User: What surface does this antibody Fv cover on the transcriptional repressor RcnR from Enterobacteriaceae?

Target: MSHTIRDKQKLKARASKIQGQVVALKKMLDEPHECAAVLQQIAAIRGAVNGLMREVIKRSSDGTHRSPGG

Starting design: VH: QVQLQQSGPRLVRPSQTLSLTCAISGDSVSSSSVYWSWIRQSPSRGLEWLGRTLAGESDINDYAVSVKSRITVNPDTSRNQFTLQLNSVTPEDTALYYCARAMPGYLTAGDTIDYWGQGTLVTVSS VL: QSALTQPASVSGSPGQSITISCTGTSSDGDFSDGVSWYQQHPDKAPKVLLYEVSKRPSGVSSRFSGSKSGNTASLTISGLQAEDQADYHCSSDAGDEILVFGGGTKLTVL

Predicted complex (target, then binder):
Amino acid sequence: MSHTIRDKQKLKARASKIQGQVVALKKMLDEPHECAAVLQQIAAIRGAVNGLMREVIKRSSDGTHRSPGG
Amino acid sequence: QVQLQQSGPRLVRPSQTLSLTCAISGDSVSSSSVYWSWIRQSPSRGLEWLGRTLAGESDINDYAVSVKSRITVNPDTSRNQFTLQLNSVTPEDTALYYCARAMPGYLTAGDTIDYWGQGTLVTVSS
Amino acid sequence: QSALTQPASVSGSPGQSITISCTGTSSDGDFSDGVSWYQQHPDKAPKVLLYEVSKRPSGVSSRFSGSKSGNTASLTISGLQAEDQADYHCSSDAGDEILVFGGGTKLTVL
Repeated sequence: MSHTIRDKQKLKARASKIQGQVVALKKMLDEPHECAAVLQQIAAIRGAVNGLMREVIKRSSDGTHRSPGG
Repeated sequence: QVQLQQSGPRLVRPSQTLSLTCAISGDSVSSSSVYWSWIRQSPSRGLEWLGRTLAGESDINDYAVSVKSRITVNPDTSRNQFTLQLNSVTPEDTALYYCARAMPGYLTAGDTIDYWGQGTLVTVSS
Repeated sequence: QSALTQPASVSGSPGQSITISCTGTSSDGDFSDGVSWYQQHPDKAPKVLLYEVSKRPSGVSSRFSGSKSGNTASLTISGLQAEDQADYHCSSDAGDEILVFGGGTKLTVL
């Protein structure tokens, strides 16, 4: 139970970091910008989302959260 | 030019709530592109990020793990300011408190603090 | 828990270059390229010198430069001047936190 709480805190921190990248994208779109810079930011956000997804998958298959043989 | 002006009591008794206010000029607390933040500094712990708020779209707040159960940061759009409330203070909360504007990272996650308030030294003692 | 580690102090003579390191611990922390550096003179609020490792805000001297290799970021001050005597703090995201500061480095100009 306590390690599940720490795991949740780490996942929420990753989500909050993705939130920051989206805020930066919105700021970029409100100012003069080049298409390449916007695409670069979108790619960074996609990479961060993929990282979060991999962490979720990794933790759901971690034996410390499940009985052996489960 | 963005300026941040802090106000609030400088002495708070243990178990009470520490409340500080930061008035903003040159920017809007309801901006959707920056975070409004609180940071404190003490000799024993150095600079500590406490939390941030993204105002205007409601309850998007992030708080440091160490204070998460006791802290609230509230924007006030009508007065163009934001507040810190830290409940149940102890002498370990004695510090120099700063309000700040934080720019989110464009390609990475780290916030950059580009404007700092003047600092308010808050002493927690009986 | 995991913090950014900085040397407690560094020193240099006027005209020299000095470097201050900021190292993230690898056990629980992701040390990203979101590194910022702050200068703090006595009794003053910190002031940002660099963000995103090496970018300088408008008005910051080009004597301040930054780099990062692996898990260590560096601030370099070239042409050291008396007014550079201050505390220097790094920051980044780490582990469970949005923003963490290093312990700070006192720079003494001899």

Advisor: It covers a helical face where lysines and glutamines surround a small nonpolar patch. All structures and binding effects here are computed, not measured. Numbering is sequential along each chain, with no antibody scheme. Binder residues are marked heavy or light, and the rest are the target's.

User: Does heavy Ile60 to His reduce affinity?

Advisor: No, it raises predicted affinity and becomes the running best. Isoleucine rests against target Gln19, which histidine only grazes. Heavy Leu54 gains contact with Gln19, while heavy Asp62 loses its hydrogen bond to it. This exchange doesn't clearly explain the gain.

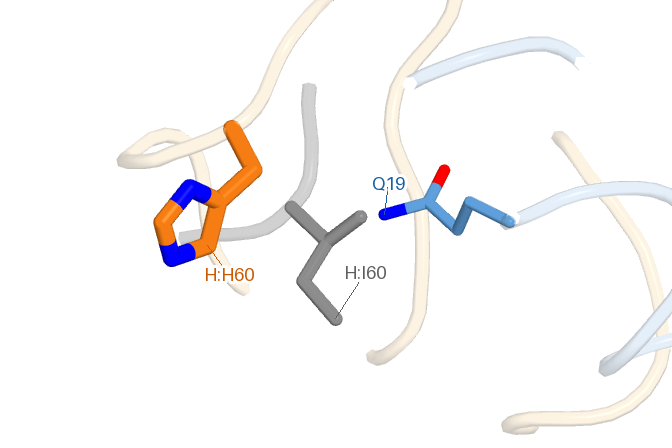
Heavy Ile60 to His near target Gln19, with the old side chain gray, the new one orange and the target blue. In every panel, a dashed line is a polar contact in that particular model; only those that persist from model to model count as bonds in the text.

User: Do heavy Ser33 to Trp and heavy Thr108 to Ser damage the interface?

Advisor: Yes, binding is predicted to suffer, so neither is kept. In CDR-H1, tryptophan extends serine's contact with target Lys27 to Lys26 and Asp30, hydrogen bonding to the latter. Heavy position 108 skims Gln21 either way. However, heavy Tyr35 loses a hydrogen bond to the Gly20 backbone and heavy Leu54 leaves Gln19, so the bulky ring may displace its neighbours.

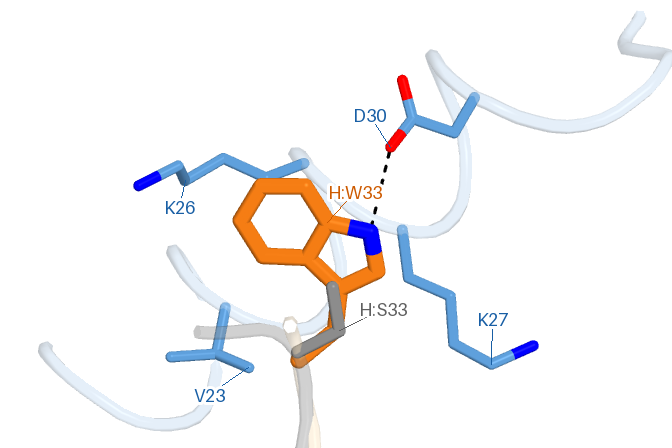
Heavy Ser33 to Trp, with target Val23, Lys26, Lys27 and Asp30.

User: Would you expect heavy Ala109 to Gly and light Gly95 to Glu to loosen the hold?

Advisor: No, the modelled hold tightens, and both join the running best. In CDR-L3, glutamate trades glycine's backbone hydrogen bond with target Lys17 for a salt bridge with Lys10, while the light Ala94 backbone picks up Lys17. In CDR-H3, heavy position 109 eases off Lys17, the heavy Tyr106 backbone gains bonds to Gln21 and Gln41, and heavy Leu107 loses Gln40 and Gln41. Either charge pairing or loop rearrangement could be responsible.

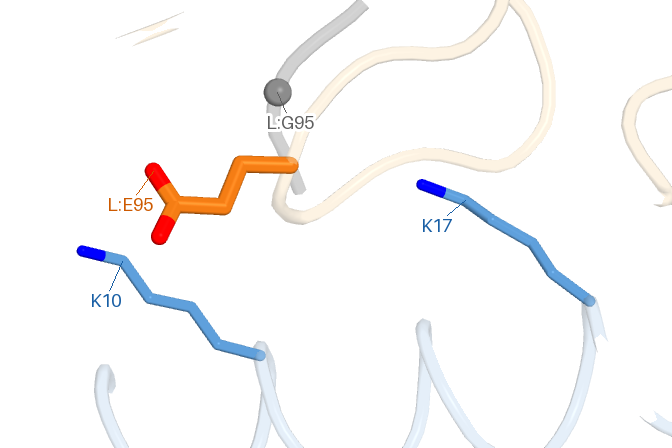
Light Gly95 to Glu, with target Lys10 and Lys17.

User: Are heavy Ser33 to Thr and heavy Tyr106 to Lys likely to hurt the interaction?

Advisor: No, they are predicted to help, and both carry forward. Serine only brushes target Val23 in the running best, whereas threonine lies against Lys26 and Lys27, perhaps through its extra methyl group. The new lysine keeps tyrosine's backbone bonds and swaps contact with Ala24 for Met28. This trial cannot separate their contributions.

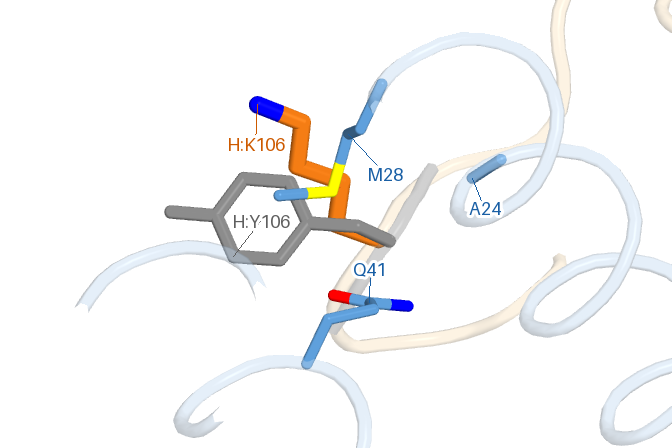
Heavy Tyr106 to Lys, with target Ala24, Met28 and Gln41.

User: Do heavy Thr33 to Asn and heavy Leu54 to Val reduce affinity?

Advisor: Yes, predicted affinity falls sharply. Asparagine keeps target Lys27 but loses Lys26, and the shorter valine in CDR-H2 reaches neither Gln19 nor Val23. Heavy Ser32 also loses its bond to Lys26, and heavy Tyr35 leaves Val23. Uncovering the nonpolar patch is a plausible cost, and both mutations are dropped.

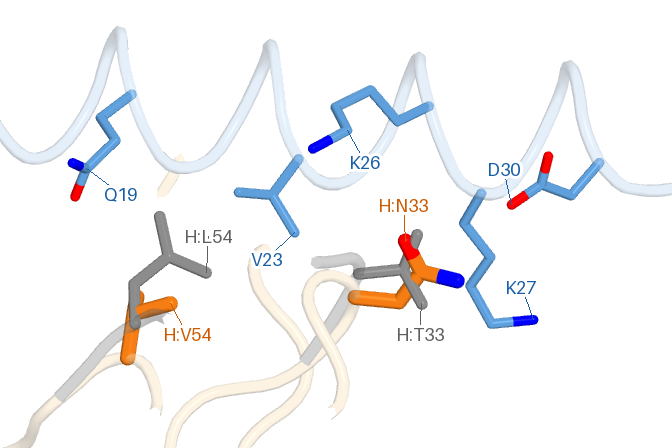
Heavy Thr33 to Asn and heavy Leu54 to Val, with target Gln19, Val23, Lys26 and Lys27.

User: Do heavy Thr33 to Ser and heavy Lys106 to Pro damage the interface?

Advisor: Yes, computed binding suffers, so the running best stands. Serine gives up target Lys26 and Lys27. Proline preserves the backbone bonds but sits against Ala24 instead of Met28 and Gln41. Either loss of packing could matter.

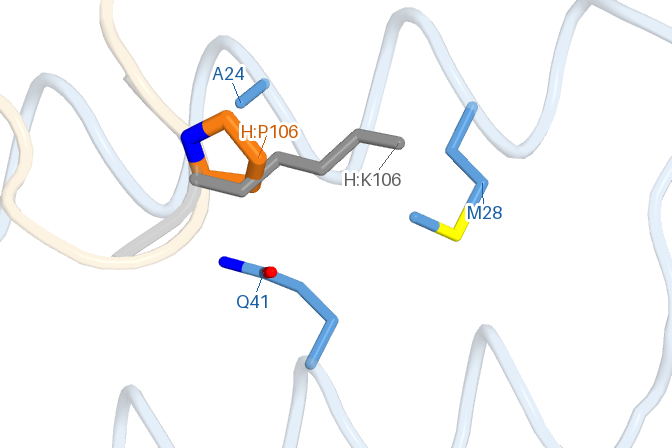
Heavy Lys106 to Pro, with target Ala24, Met28 and Gln41.

User: Would light Phe31 to Tyr loosen the hold?

Advisor: No, the predicted hold is about the same, and phenylalanine stays. Neither ring makes lasting contact from this CDR-L1 position, so the added hydroxyl seems to have no partner on the target.

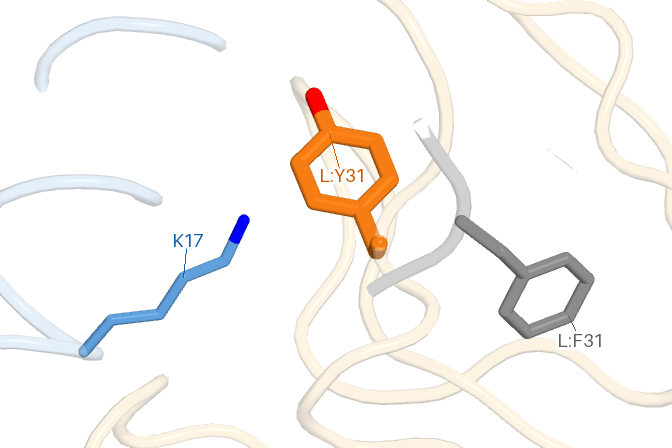
Light Phe31 to Tyr, with target Lys17.

User: Are heavy Thr33 to Leu and light Asp96 to Ile likely to hurt the interaction?

Advisor: No, the modelled interaction hardly changes, and neither is adopted. Leucine covers target Lys26 and Lys27 as threonine does, presumably along their hydrocarbon stems. Isoleucine sits more closely against Gln9 and Lys10 than aspartate, without evident benefit.

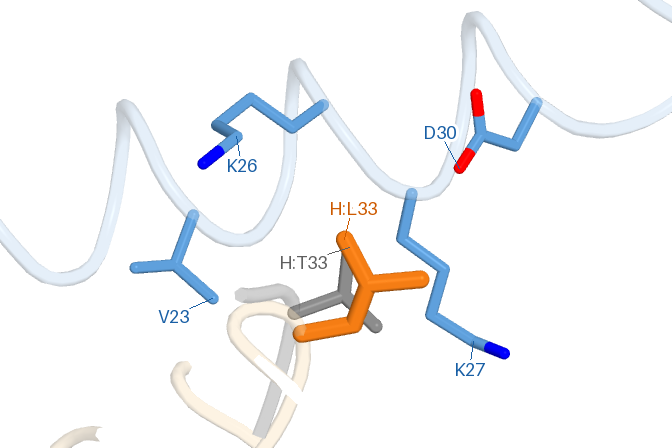
Heavy Thr33 to Leu, with target Val23, Lys26, Lys27 and Asp30.

User: Does heavy Ser32 to Val reduce affinity?

Advisor: No, it leaves predicted affinity roughly as is, and serine remains. A hydrogen bond to target Lys26 gives way to nonpolar contact with the same residue, apparently an even trade.

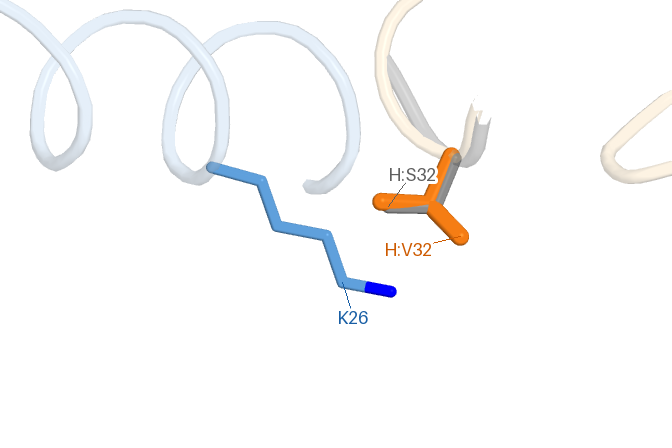
Heavy Ser32 to Val, with target Lys26.

User: Do heavy Arg52 to Lys and light Asp93 to Leu damage the interface?

Advisor: Yes, binding is expected to suffer, so both are discarded. Lysine retains arginine's charge but loses its hydrogen bond to the target Ser16 backbone. Leucine still touches Lys17 but cannot form aspartate's salt bridge. Heavy Lys106 also loses its bond to Gln21 and its packing against Gln41, so several losses may contribute.

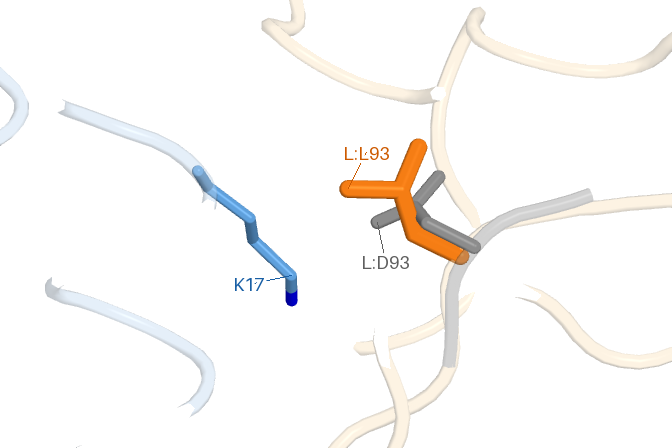
Light Asp93 to Leu, with target Lys17.

User: Would you expect heavy Val34 to Asp and heavy Tyr35 to Asn to loosen the hold?

Advisor: Yes, the modelled hold loosens greatly, and neither is kept. Where valine grazes target Val23, aspartate forms a salt bridge with Lys27. But asparagine loses tyrosine's hydrogen bond to Gln19 and its cover over Gln19, Gly20 and Val23. Heavy Ser32, heavy Leu54 and light Ile98 lose contacts too. The new charge pair apparently cannot compensate.

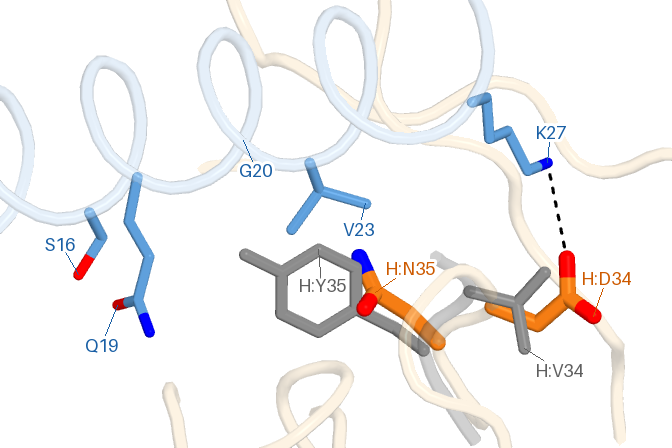
Heavy Val34 to Asp and heavy Tyr35 to Asn, with target Gln19, Gly20, Val23 and Lys27.

User: Are heavy Thr33 to Ser and heavy Thr108 to Gly likely to hurt the interaction?

Advisor: Yes, they are predicted to hurt it, so both threonines stay. Serine keeps target Lys27 but loses Lys26. Glycine, like the threonine it replaces, makes only glancing contacts. Heavy Leu107 loses its backbone bond to Gln21, though light Asp96 gains contact with Gln9. Reduced packing or a floppier CDR-H3 could explain the decline.

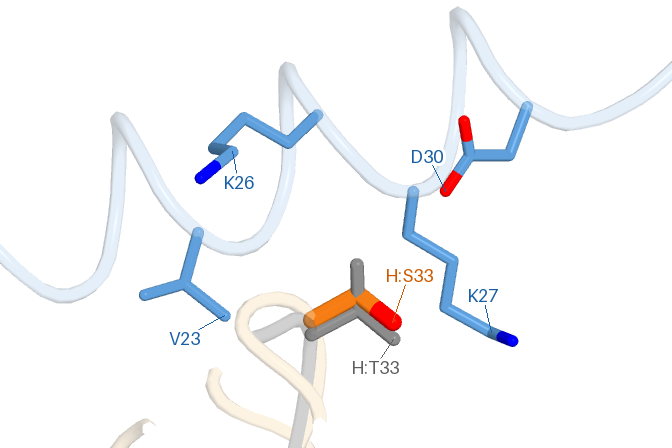
Heavy Thr33 to Ser, with target Val23, Lys26, Lys27 and Asp30.

User: Do heavy Asp59 to Gly and heavy Asp111 to Phe reduce affinity?

Advisor: Yes, computed affinity drops steeply, and the running best stands. Neither position steadily touches the target before or after, suggesting an indirect effect through loop shape or lost negative charge. Heavy Lys106 loses its Gln21 bond and Gln41 packing, while heavy Pro104 gains Ala24 and heavy Leu107 gains Gln40.

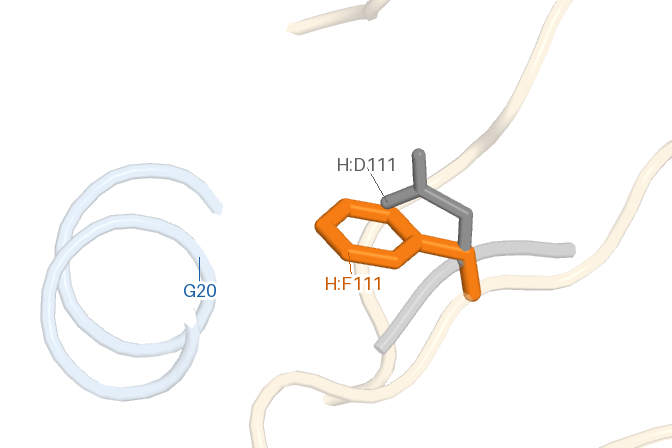
Heavy Asp111 to Phe, with target Gly20.

User: Do heavy Lys106 to Thr and light Glu97 to Gln damage the interface?

Advisor: No, predicted binding holds about level, and neither carries forward. Threonine loses target Met28 but keeps the backbone bonds to Gln21 and Gln41, suggesting that lysine's charge is dispensable. Light position 97 only skirts Ala13 and Lys17 either way.

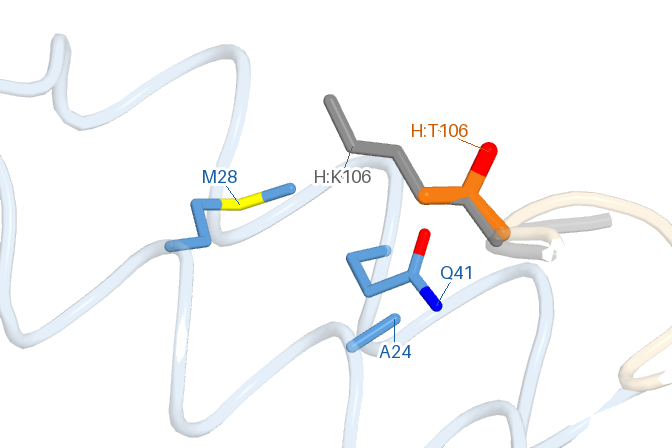
Heavy Lys106 to Thr, with target Ala24, Met28 and Gln41.

User: Would heavy Arg52 to Ser and light Asp96 to Trp loosen the hold?

Advisor: Yes, the predicted hold is far looser, and both are rejected. Beforehand, arginine bonds to the target Ser16 backbone and aspartate brushes Gln9, Lys10 and Ala13. The variant cannot be placed reliably on the target, so its contacts are unknown.

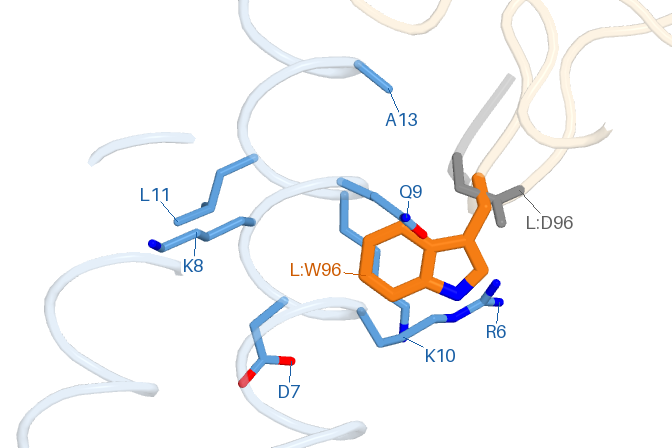
Light Asp96 to Trp, laid onto the running best's pose, with target Gln9, Lys10 and Ala13.

User: Are heavy Arg52 to Tyr and heavy Gly105 to Trp likely to hurt the interaction?

Advisor: Yes, they are predicted to hurt it badly, and neither is kept. They replace the arginine that bonds to target Ser16 and a glycine just touching Gln21. Large rings might crowd these sites, but there is no dependable bound model to confirm that.

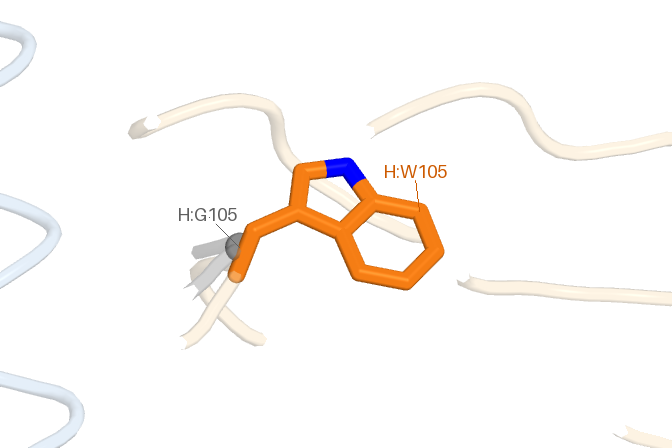
Heavy Gly105 to Trp, with no target residue near enough to draw.

User: Which design is best overall?

Advisor: The running best from the fourth trial: VH: QVQLQQSGPRLVRPSQTLSLTCAISGDSVSSSTVYWSWIRQSPSRGLEWLGRTLAGESDHNDYAVSVKSRITVNPDTSRNQFTLQLNSVTPEDTALYYCARAMPGKLTGGDTIDYWGQGTLVTVSS VL: QSALTQPASVSGSPGQSITISCTGTSSDGDFSDGVSWYQQHPDKAPKVLLYEVSKRPSGVSSRFSGSKSGNTASLTISGLQAEDQADYHCSSDAEDEILVFGGGTKLTVL

It carries heavy Ser33 to Thr, Ile60 to His, Tyr106 to Lys and Ala109 to Gly, plus light Gly95 to Glu. Its predicted binding is far better than the start's, with moderate confidence in the modelled interface.

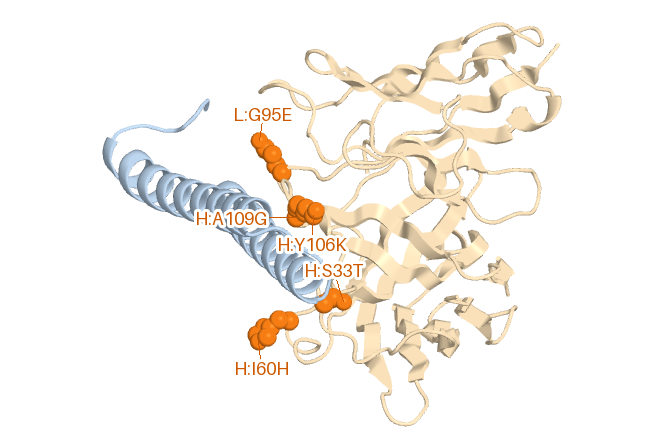
The final complex, with the target pale blue, the binder pale orange and the mutated side chains as orange spheres.

User: What does this target want from a binder?

Advisor: The predictions favor an aromatic heavy Tyr35 and a long, nonpolar heavy Leu54 over target Gln19 and Val23, with threonine or leucine at heavy position 33 against Lys26 and Lys27. They favor acids at light positions 93 and 95, facing Lys17 and Lys10, and heavy Arg52 reaching the Ser16 backbone. Heavy position 106 bonds to Gln21 and Gln41 through its backbone and accepts lysine or threonine.

They disfavor serine, asparagine or tryptophan at heavy position 33, shrinking heavy Tyr35 or Leu54, replacing heavy Arg52, and large rings at heavy positions 105 and 111. Most of these mutations come in pairs, so each single-position preference remains an inference.